The starting design is a nanobody that lies across a largely helical surface of a bacterial antibiotic biosynthesis monooxygenase.

Target sequence: MHAVIRHYRGNAQFFDELERRTDEVEQVIRGVPGFVNYVLVRTADGGFSVGVYQDKAGTDESTRVAADWVRQNLPQLTVSPPEVIEGGVILHLGG

Starting nanobody: DVQLVESGGGLVQAGGSLRLSCAASGFTSSTGSIYWGRQAPGKGREWVSFINLDGGYTAYASSVKGRFTISRDNAKNTLYLQMNNLKPEDTALYYCAKMEVKRGGKLVYSWGQGTQVTVSS

In silico complex, binder last:
Amino acid sequence: MHAVIRHYRGNAQFFDELERRTDEVEQVIRGVPGFVNYVLVRTADGGFSVGVYQDKAGTDESTRVAADWVRQNLPQLTVSPPEVIEGGVILHLGG
Amino acid sequence: DVQLVESGGGLVQAGGSLRLSCAASGFTSSTGSIYWGRQAPGKGREWVSFINLDGGYTAYASSVKGRFTISRDNAKNTLYLQMNNLKPEDTALYYCAKMEVKRGGKLVYSWGQGTQVTVSS
């Protein structure tokens, strides 16, 4: 399993849109092969996501697809590329 | 217009091998991702494997990992799926596709016609 954090700084309007369109976010993120689990988190100054996929190819594809979704669905916003932090999953607990 | 033409299917006994081909025309296949999916009779389509041509990464469904290998031949604008140690449950119509993100959060796959793989026990 491999995990990716995508951290988006400084655009509250971007997270306003994501919060209104969570069904679209779900369809896109689940549609990438190898999906395991995902959270999308709003912070005081923007937000971040954590995605878990079967392997690194899945997390890489999810990053590409997320960027495509922003381009297709929020062209009116200037969204900077996220800061990406990634690595192998040492422990994965559900519940 | 994008066209993807699959070939290489056939009848094979369990434990055998086949190599499928996906020939692309109407676009350059040097960027983005190409997917292999399959559909067994009476079932929905499931993903099998994909390759991202920009980043050079590949992925496999757990049911085929270690048995199937995706590869490309840039000179021929062709992608391959090498299928080894085939099982009766691998019987399906196999498709290749280019994937596109549409408005409204839809992943839309532009599929080829498909090539039939039948694995007898």
């Amino acid at each position: 399993m491999h995990a990716v954090i995508r951290h988006y700084r400084g655009n509250a309007q971007f997270f306003d849109e994501l919060e209104r369109r969570t069904d679209e976010v779900e369809q896109v993120i689940r549609g990438v092969p190898g999906f395991v689990n995902y959270v999308l988190v709003r912070t005081a100054d923007g937000g971040f996501s954590v995605g878990v996929y079967q392997d690194k190819a899945g997390t890489d594809e999810s990053t590409r697809v997320a960027a495509d979704w922003v381009r297709q669905n929020l062209p009116q916003l200037t969204v900077s590329p996220p800061e990406v932090i990634e690595g192998g999953v040492i422990l994965h607990l559900g519940g | 217009d994008v066209q993807l033409v699959e070939s290489g299917g056939g009848l094979v006994q369990a434990g055998g091998s086949l190599r499928l081909s996906c020939a692309a025309s109407g676009f350059t296949s040097s960027t983005g991702s190409i997917y292999w999916g399959r559909q067994a009779p009476g079932k929905g389509r499931e993903w099998v494997s994909f390759i991202n041509l920009d980043g050079g990464y590949t992925a496999y469904a757990s049911s085929v990992k270690g048995r199937f290998t995706i590869s490309r031949d840039n000179a021929k604008n062709t992608l391959y799926l090498q299928m080894n140690n085939l099982k009766p449950e691998d019987t399906a119509l196999y498709y290749c596709a280019k994937m596109e993100v549409k408005r409204g959060g839809k992943l839309v796959y532009s599929w080829g016609q498909g090539t039939q793989v039948t694995v007898s026990s």

All structures and binding effects here are computed predictions, not experimental measurements. Numbering is sequential along each chain, and residues belong to the binder unless marked as the target's.

Ser33 and Tyr35 in CDR1 and Tyr57 in CDR2 hydrogen-bond to target Glu61. Tyr35, Phe50 and framework Trp47 gather around target Pro33. In CDR3, Val101 rests on target Asp68 and Trp69, and Leu107 on target Gly31, while Arg103 and Gly104 hydrogen-bond to target Gln72 and Asn73, respectively. Each variant is built on the template, the best design so far.

## Variant 1

Q: What does Tyr57Glu/Arg103Pro/Tyr109Phe do?

A: Predicted affinity rises sharply, and this becomes the template. Residue 57 leaves target Asp60 and Glu61 and lies against target Lys56 and Ala57, where the lysine may suit its negative charge. Pro103 loses arginine's bond to target Gln72, but the Val101 backbone gains one, and Lys65 forms a salt bridge with target Asp55. Residue 109 stays peripheral. No single replacement can be credited.

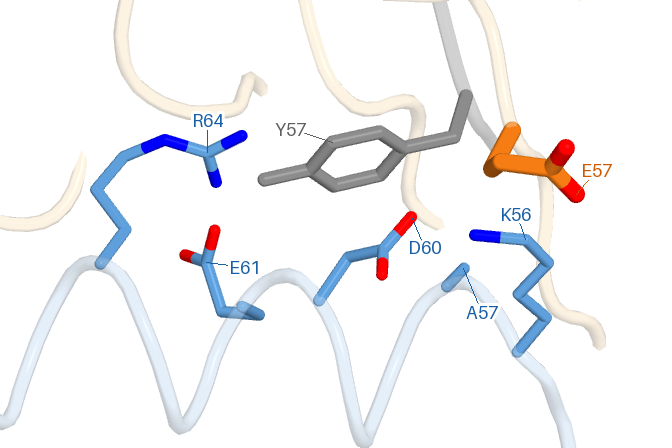
Tyr57Glu near target Lys56, Ala57 and Glu61, with the old side chain gray, the new one orange and target residues blue. These views use one predicted model apiece and draw its polar contacts as dashes; the discussion ignores those that don't recur across predictions.

## Variant 2

Q: How does Tyr35Thr/Val101Gln/Pro103His/Leu107Met fare?

A: Predicted affinity falls steeply, and no reliable pose emerges. Threonine is probably too short to reach target Glu61, and polar glutamine may fit poorly where Val101 meets target Val65 and Trp69.

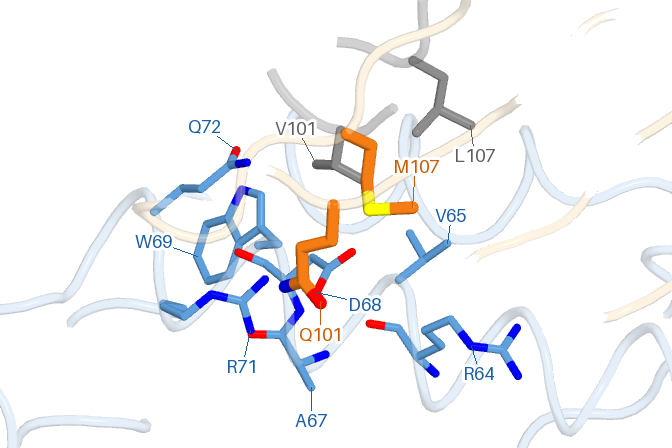
Leu107Met/Val101Gln overlaid on the template's pose, with target Val65, Asp68 and Trp69.

## Variant 3

Q: What follows from Tyr35Lys/Glu57Trp/Gly105Ser?

A: Predicted affinity falls far below the template's. The new contacts are uncertain, but lysine lacks the ring that Tyr35 sets against target Pro33, and tryptophan may crowd target Lys56 and Ala57.

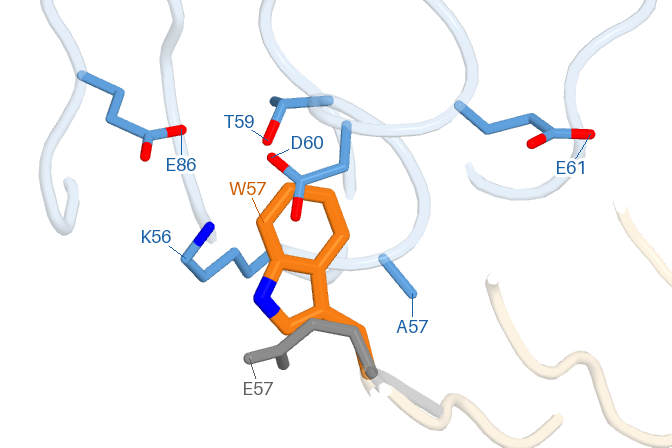
Glu57Trp overlaid on the template's pose, near target Lys56 and Ala57.

## Variant 4

Q: What about Tyr35Leu/Asn52Arg/Thr58Arg/Pro103His?

A: Predicted affinity falls sharply, leaving the binder's placement unclear. Leucine cannot reproduce Tyr35's hydrogen bond to target Glu61, and arginine may be too long for Asn52's place against target Ala57.

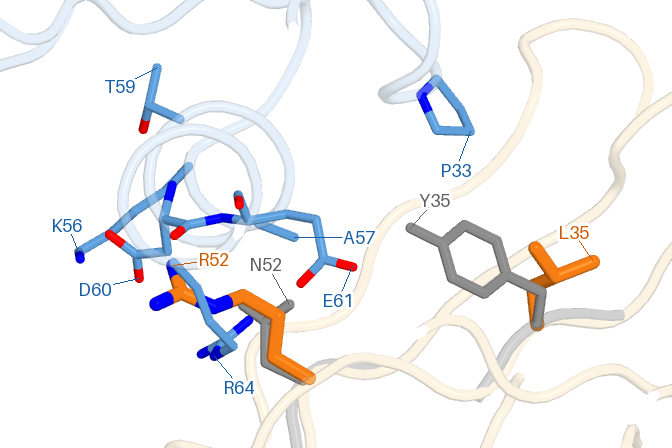
Asn52Arg/Tyr35Leu in the template's pose, with target Pro33, Ala57 and Glu61.

## Variant 5

Q: How does Tyr35Val/Phe50Leu/Glu57His/Lys102Phe compare?

A: Predicted affinity falls. Val35 still meets target Pro33 but loses the bond to target Glu61. Leu50 keeps only target Ala57, whereas Phe50 also spans target Pro33 and Glu61. Residues 57 and 102 keep their neighbors, but the Lys65 salt bridge disappears. New packing by Ser33, Trp47 and Met99 apparently does not compensate.

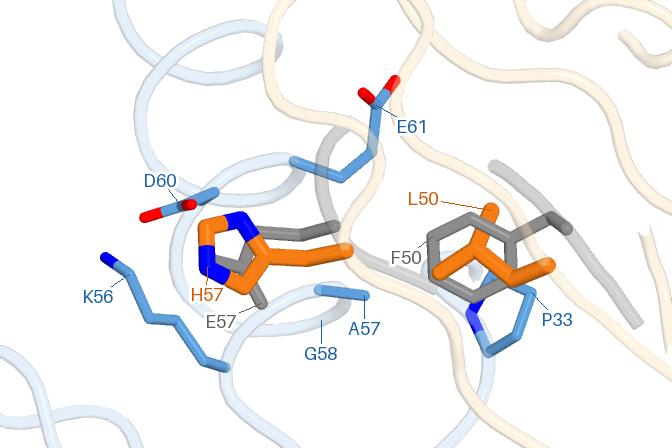
Phe50Leu/Glu57His beside target Pro33, Lys56 and Ala57.

## Variant 6

Q: What happens with Gly32Tyr/Asn52Arg/Glu57Arg/Leu107Met?

A: There is a large fall in predicted affinity, with no dependable pose. Arg57 may repel target Lys56, and Tyr32 adds bulk where glycine only grazes target Glu61 and Arg64.

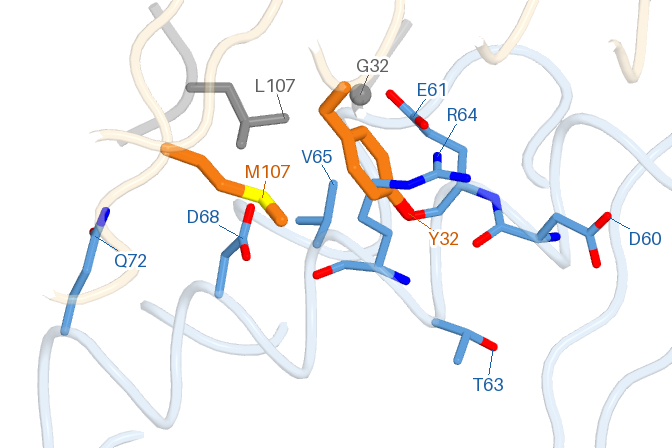
Leu107Met/Gly32Tyr in the template's pose, with target Glu61, Arg64 and Val65.

## Variant 7

Q: What is the effect of Gly32Arg/Asn52Arg/Met99Leu/Leu107Met?

A: Predicted affinity falls steeply. The geometry is uncertain, but branched leucine may not copy Met99's fit against target Glu61 and Val65, and methionine may disturb Leu107's seat on target Val28 and Gly31. Either arginine could also be responsible.

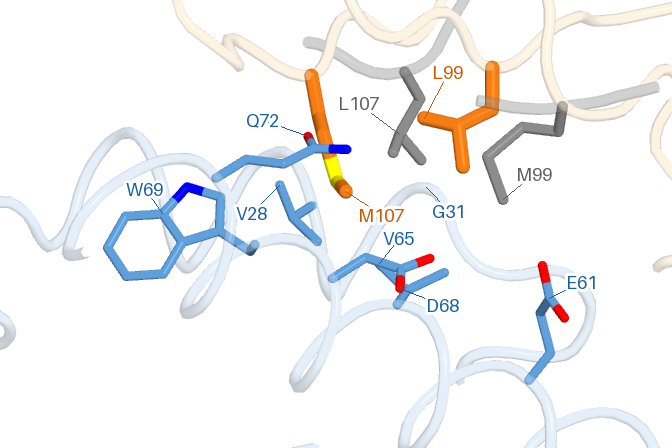
Leu107Met/Met99Leu with target Val28, Gly31, Glu61 and Val65.

## Variant 8

Q: Does Thr58Trp/Lys102Gln/Phe109Asn change the prediction?

A: Predicted affinity falls greatly, and the binder cannot be placed reliably. All three original residues only brush the target, so their contacts do not explain the result.

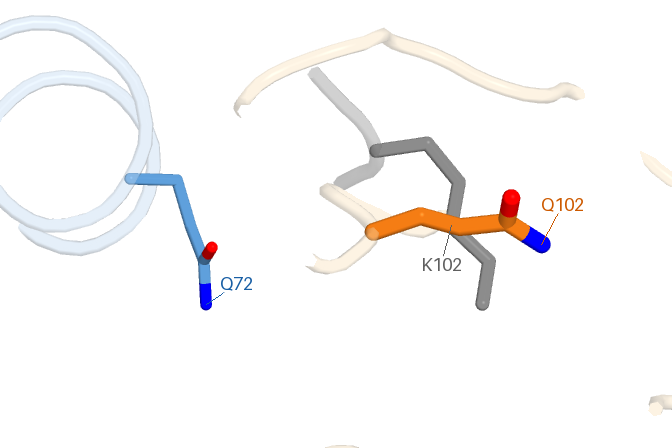
Lys102Gln beside target Gln72.

## Variant 9

Q: What does Thr31Asp/Glu57Asn/Pro103Arg/Phe109Tyr do?

A: Predicted affinity rises, making this the template. Asn57 stays against target Lys56 and Ala57 and adds a hydrogen bond to target Asp60, plausibly because an amide can donate where glutamate cannot. Asp31 makes no lasting contact, and the restored Arg103 and Tyr109 touch the target only lightly. The Gly104 and Gly105 backbones gain bonds to target Gln27, while the Lys65 salt bridge and Val101 backbone bond are lost. Each replacement's share is unresolved.

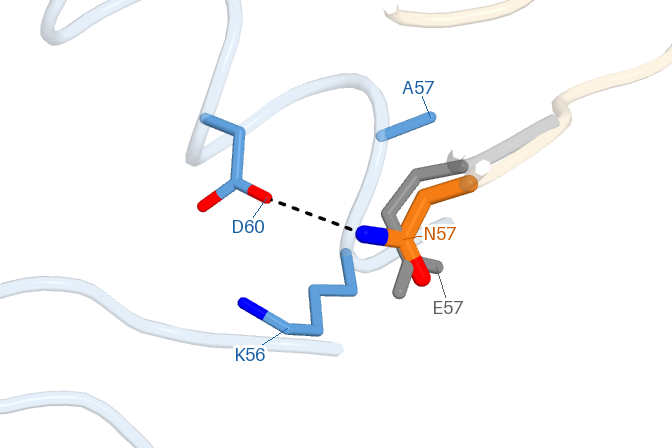
Glu57Asn with target Lys56, Ala57 and Asp60.

## Variant 10

Q: How does Gly32Glu/Met99Asn/Gly105Trp fare?

A: Against the new template, predicted affinity falls sharply, with no trustworthy pose. Asparagine probably weakens Met99's hydrophobic contact with target Val65, and tryptophan may distort the backbone that bonds to target Gln27.

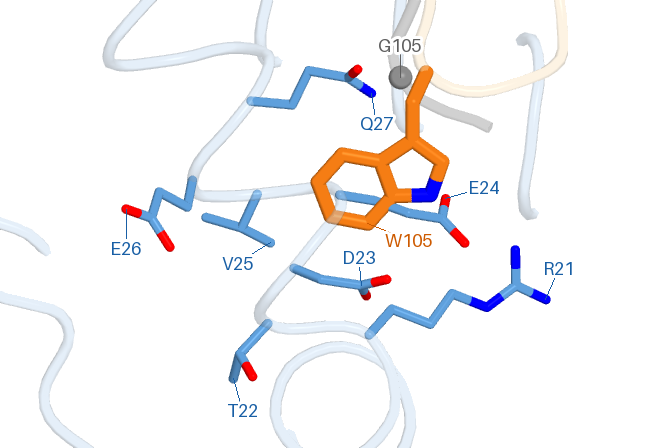
Gly105Trp overlaid on the template's pose, near target Glu24 and Gln27.

## Variant 11

Q: What comes of Ser33Leu/Phe50Tyr/Gly104Glu?

A: Predicted affinity falls a long way, and the pose is uncertain. Leucine removes the Ser33 hydroxyl that bonds to target Glu61. Replacing flexible Gly104 may also disrupt its backbone bonds to target Gln27 and Asn73.

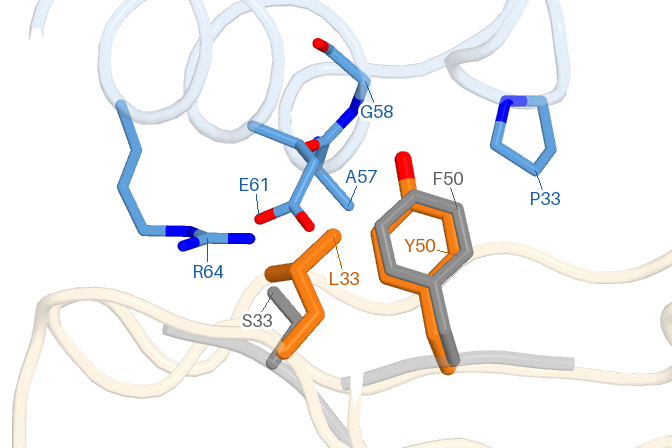
Phe50Tyr/Ser33Leu in the template's pose, with target Pro33, Ala57 and Glu61.

## Variant 12

Q: What about Ser33His/Asn52Tyr/Lys102Asn?

A: Predicted affinity falls steeply. In the template, Ser33 bonds to target Glu61 and Asn52 to the backbone of target Ala57. Rings may be too bulky for these close contacts, though no reliable pose confirms this.

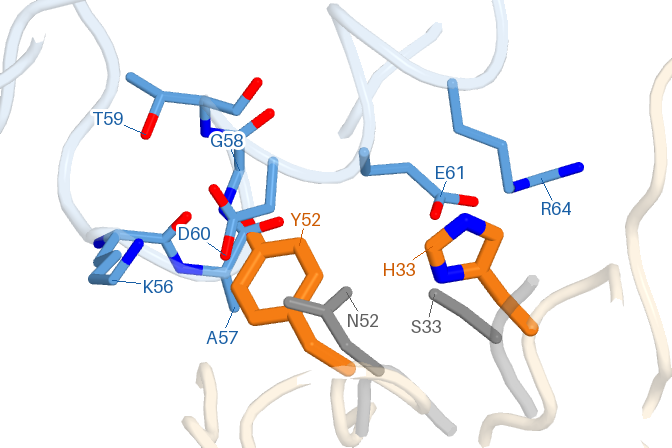
Asn52Tyr/Ser33His in the template's pose, near target Ala57 and Glu61.

## Variant 13

Q: How does Tyr35Asn/Phe50Ile/Asn52Asp compare?

A: Predicted affinity falls by a wide margin, and the placement is unresolved. The Tyr35 and Phe50 rings that flank target Pro33 are gone, and Asp52 may be repelled by target Asp60 and Glu61.

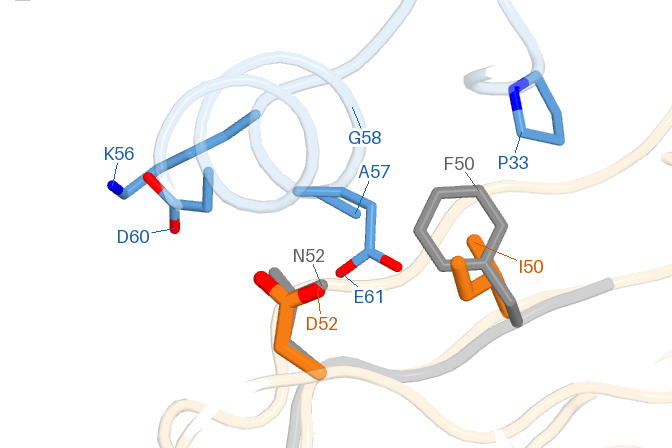
Phe50Ile/Asn52Asp in the template's pose, with target Pro33, Ala57 and Glu61.

## Variant 14

Q: What happens with Gly32Trp/Asn52His/Ala59Tyr/Lys106Arg?

A: Predicted affinity falls sharply, without a dependable pose. Every side chain grows, which may crowd Asn52's site at target Ala57 or Ala59's at target Asp55.

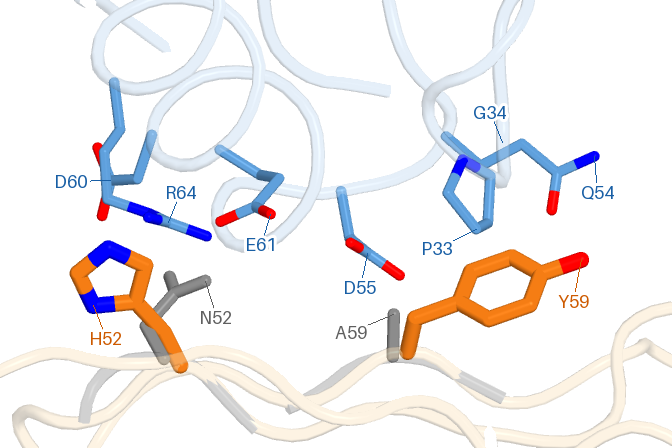
Asn52His/Ala59Tyr with target Asp55, Asp60 and Glu61.

## Variant 15

Q: What follows from Ser33Asp/Phe50Met/Gly104Asn/Gly105Ser?

A: A large fall in predicted affinity follows, with the new contacts unclear. Asp33 would put a negative charge beside target Glu61, and losing both glycines may reshape the loop at target Gln27.

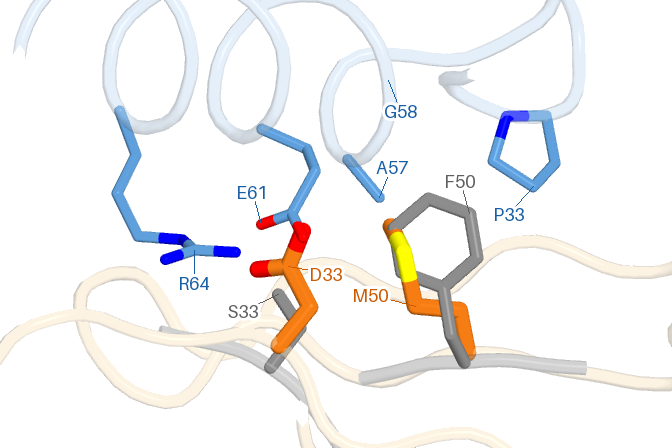
Phe50Met/Ser33Asp in the template's pose, near target Pro33 and Glu61.

## Variant 16

Q: What is the effect of Asn52Trp/Gly105Phe/Leu107Lys?

A: Predicted affinity falls greatly, and no clear pose emerges. The rings may disrupt hydrogen bonds to target Ala57 and Gln27, while lysine would bring charge to the nonpolar patch at target Val28 and Gly31.

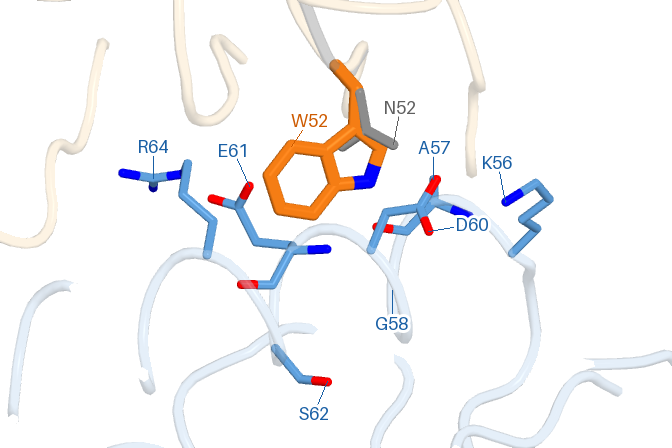
Asn52Trp overlaid on the template's pose, near target Ala57, Asp60 and Glu61.

## What the target favors

Variant 9 is the best design overall: DVQLVESGGGLVQAGGSLRLSCAASGFTSSDGSIYWGRQAPGKGREWVSFINLDGGNTAYASSVKGRFTISRDNAKNTLYLQMNNLKPEDTALYYCAKMEVKRGGKLVYSWGQGTQVTVSS

It differs from the start only by Thr31Asp/Tyr57Asn, yet its predicted affinity is far higher. Confidence in its modelled interface is moderate.

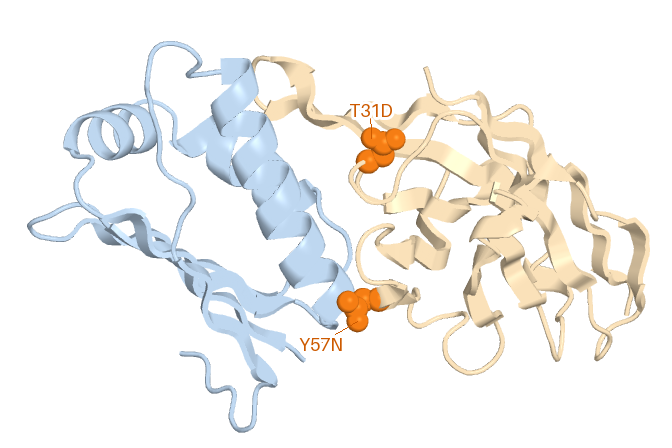
The final complex, with the target pale blue, the binder pale orange and side chains that differ from the start as orange spheres.

Because replacements always come in groups, preferences at single positions are inferences. The predictions favor aromatic Tyr35, Trp47 and Phe50 around target Pro33, with the Ser33 and Tyr35 hydroxyls bonding to target Glu61. Compact, neutral amides at 52 and 57 suit the backbone of target Ala57 and target Asp60. In CDR3, they favor hydrophobic Met99 and Val101 along the helix bearing target Val65 and Trp69, Leu107 against target Val28 and Gly31, and glycines at 104 and 105 for backbone bonds to target Gln27.

The predictions disfavor removing the rings at 35 and 50, and adding bulk or charge at 33 and 52. Variants that replace the glycines at 32, 104 and 105, or put large or basic side chains at 57, also have lower predicted affinity.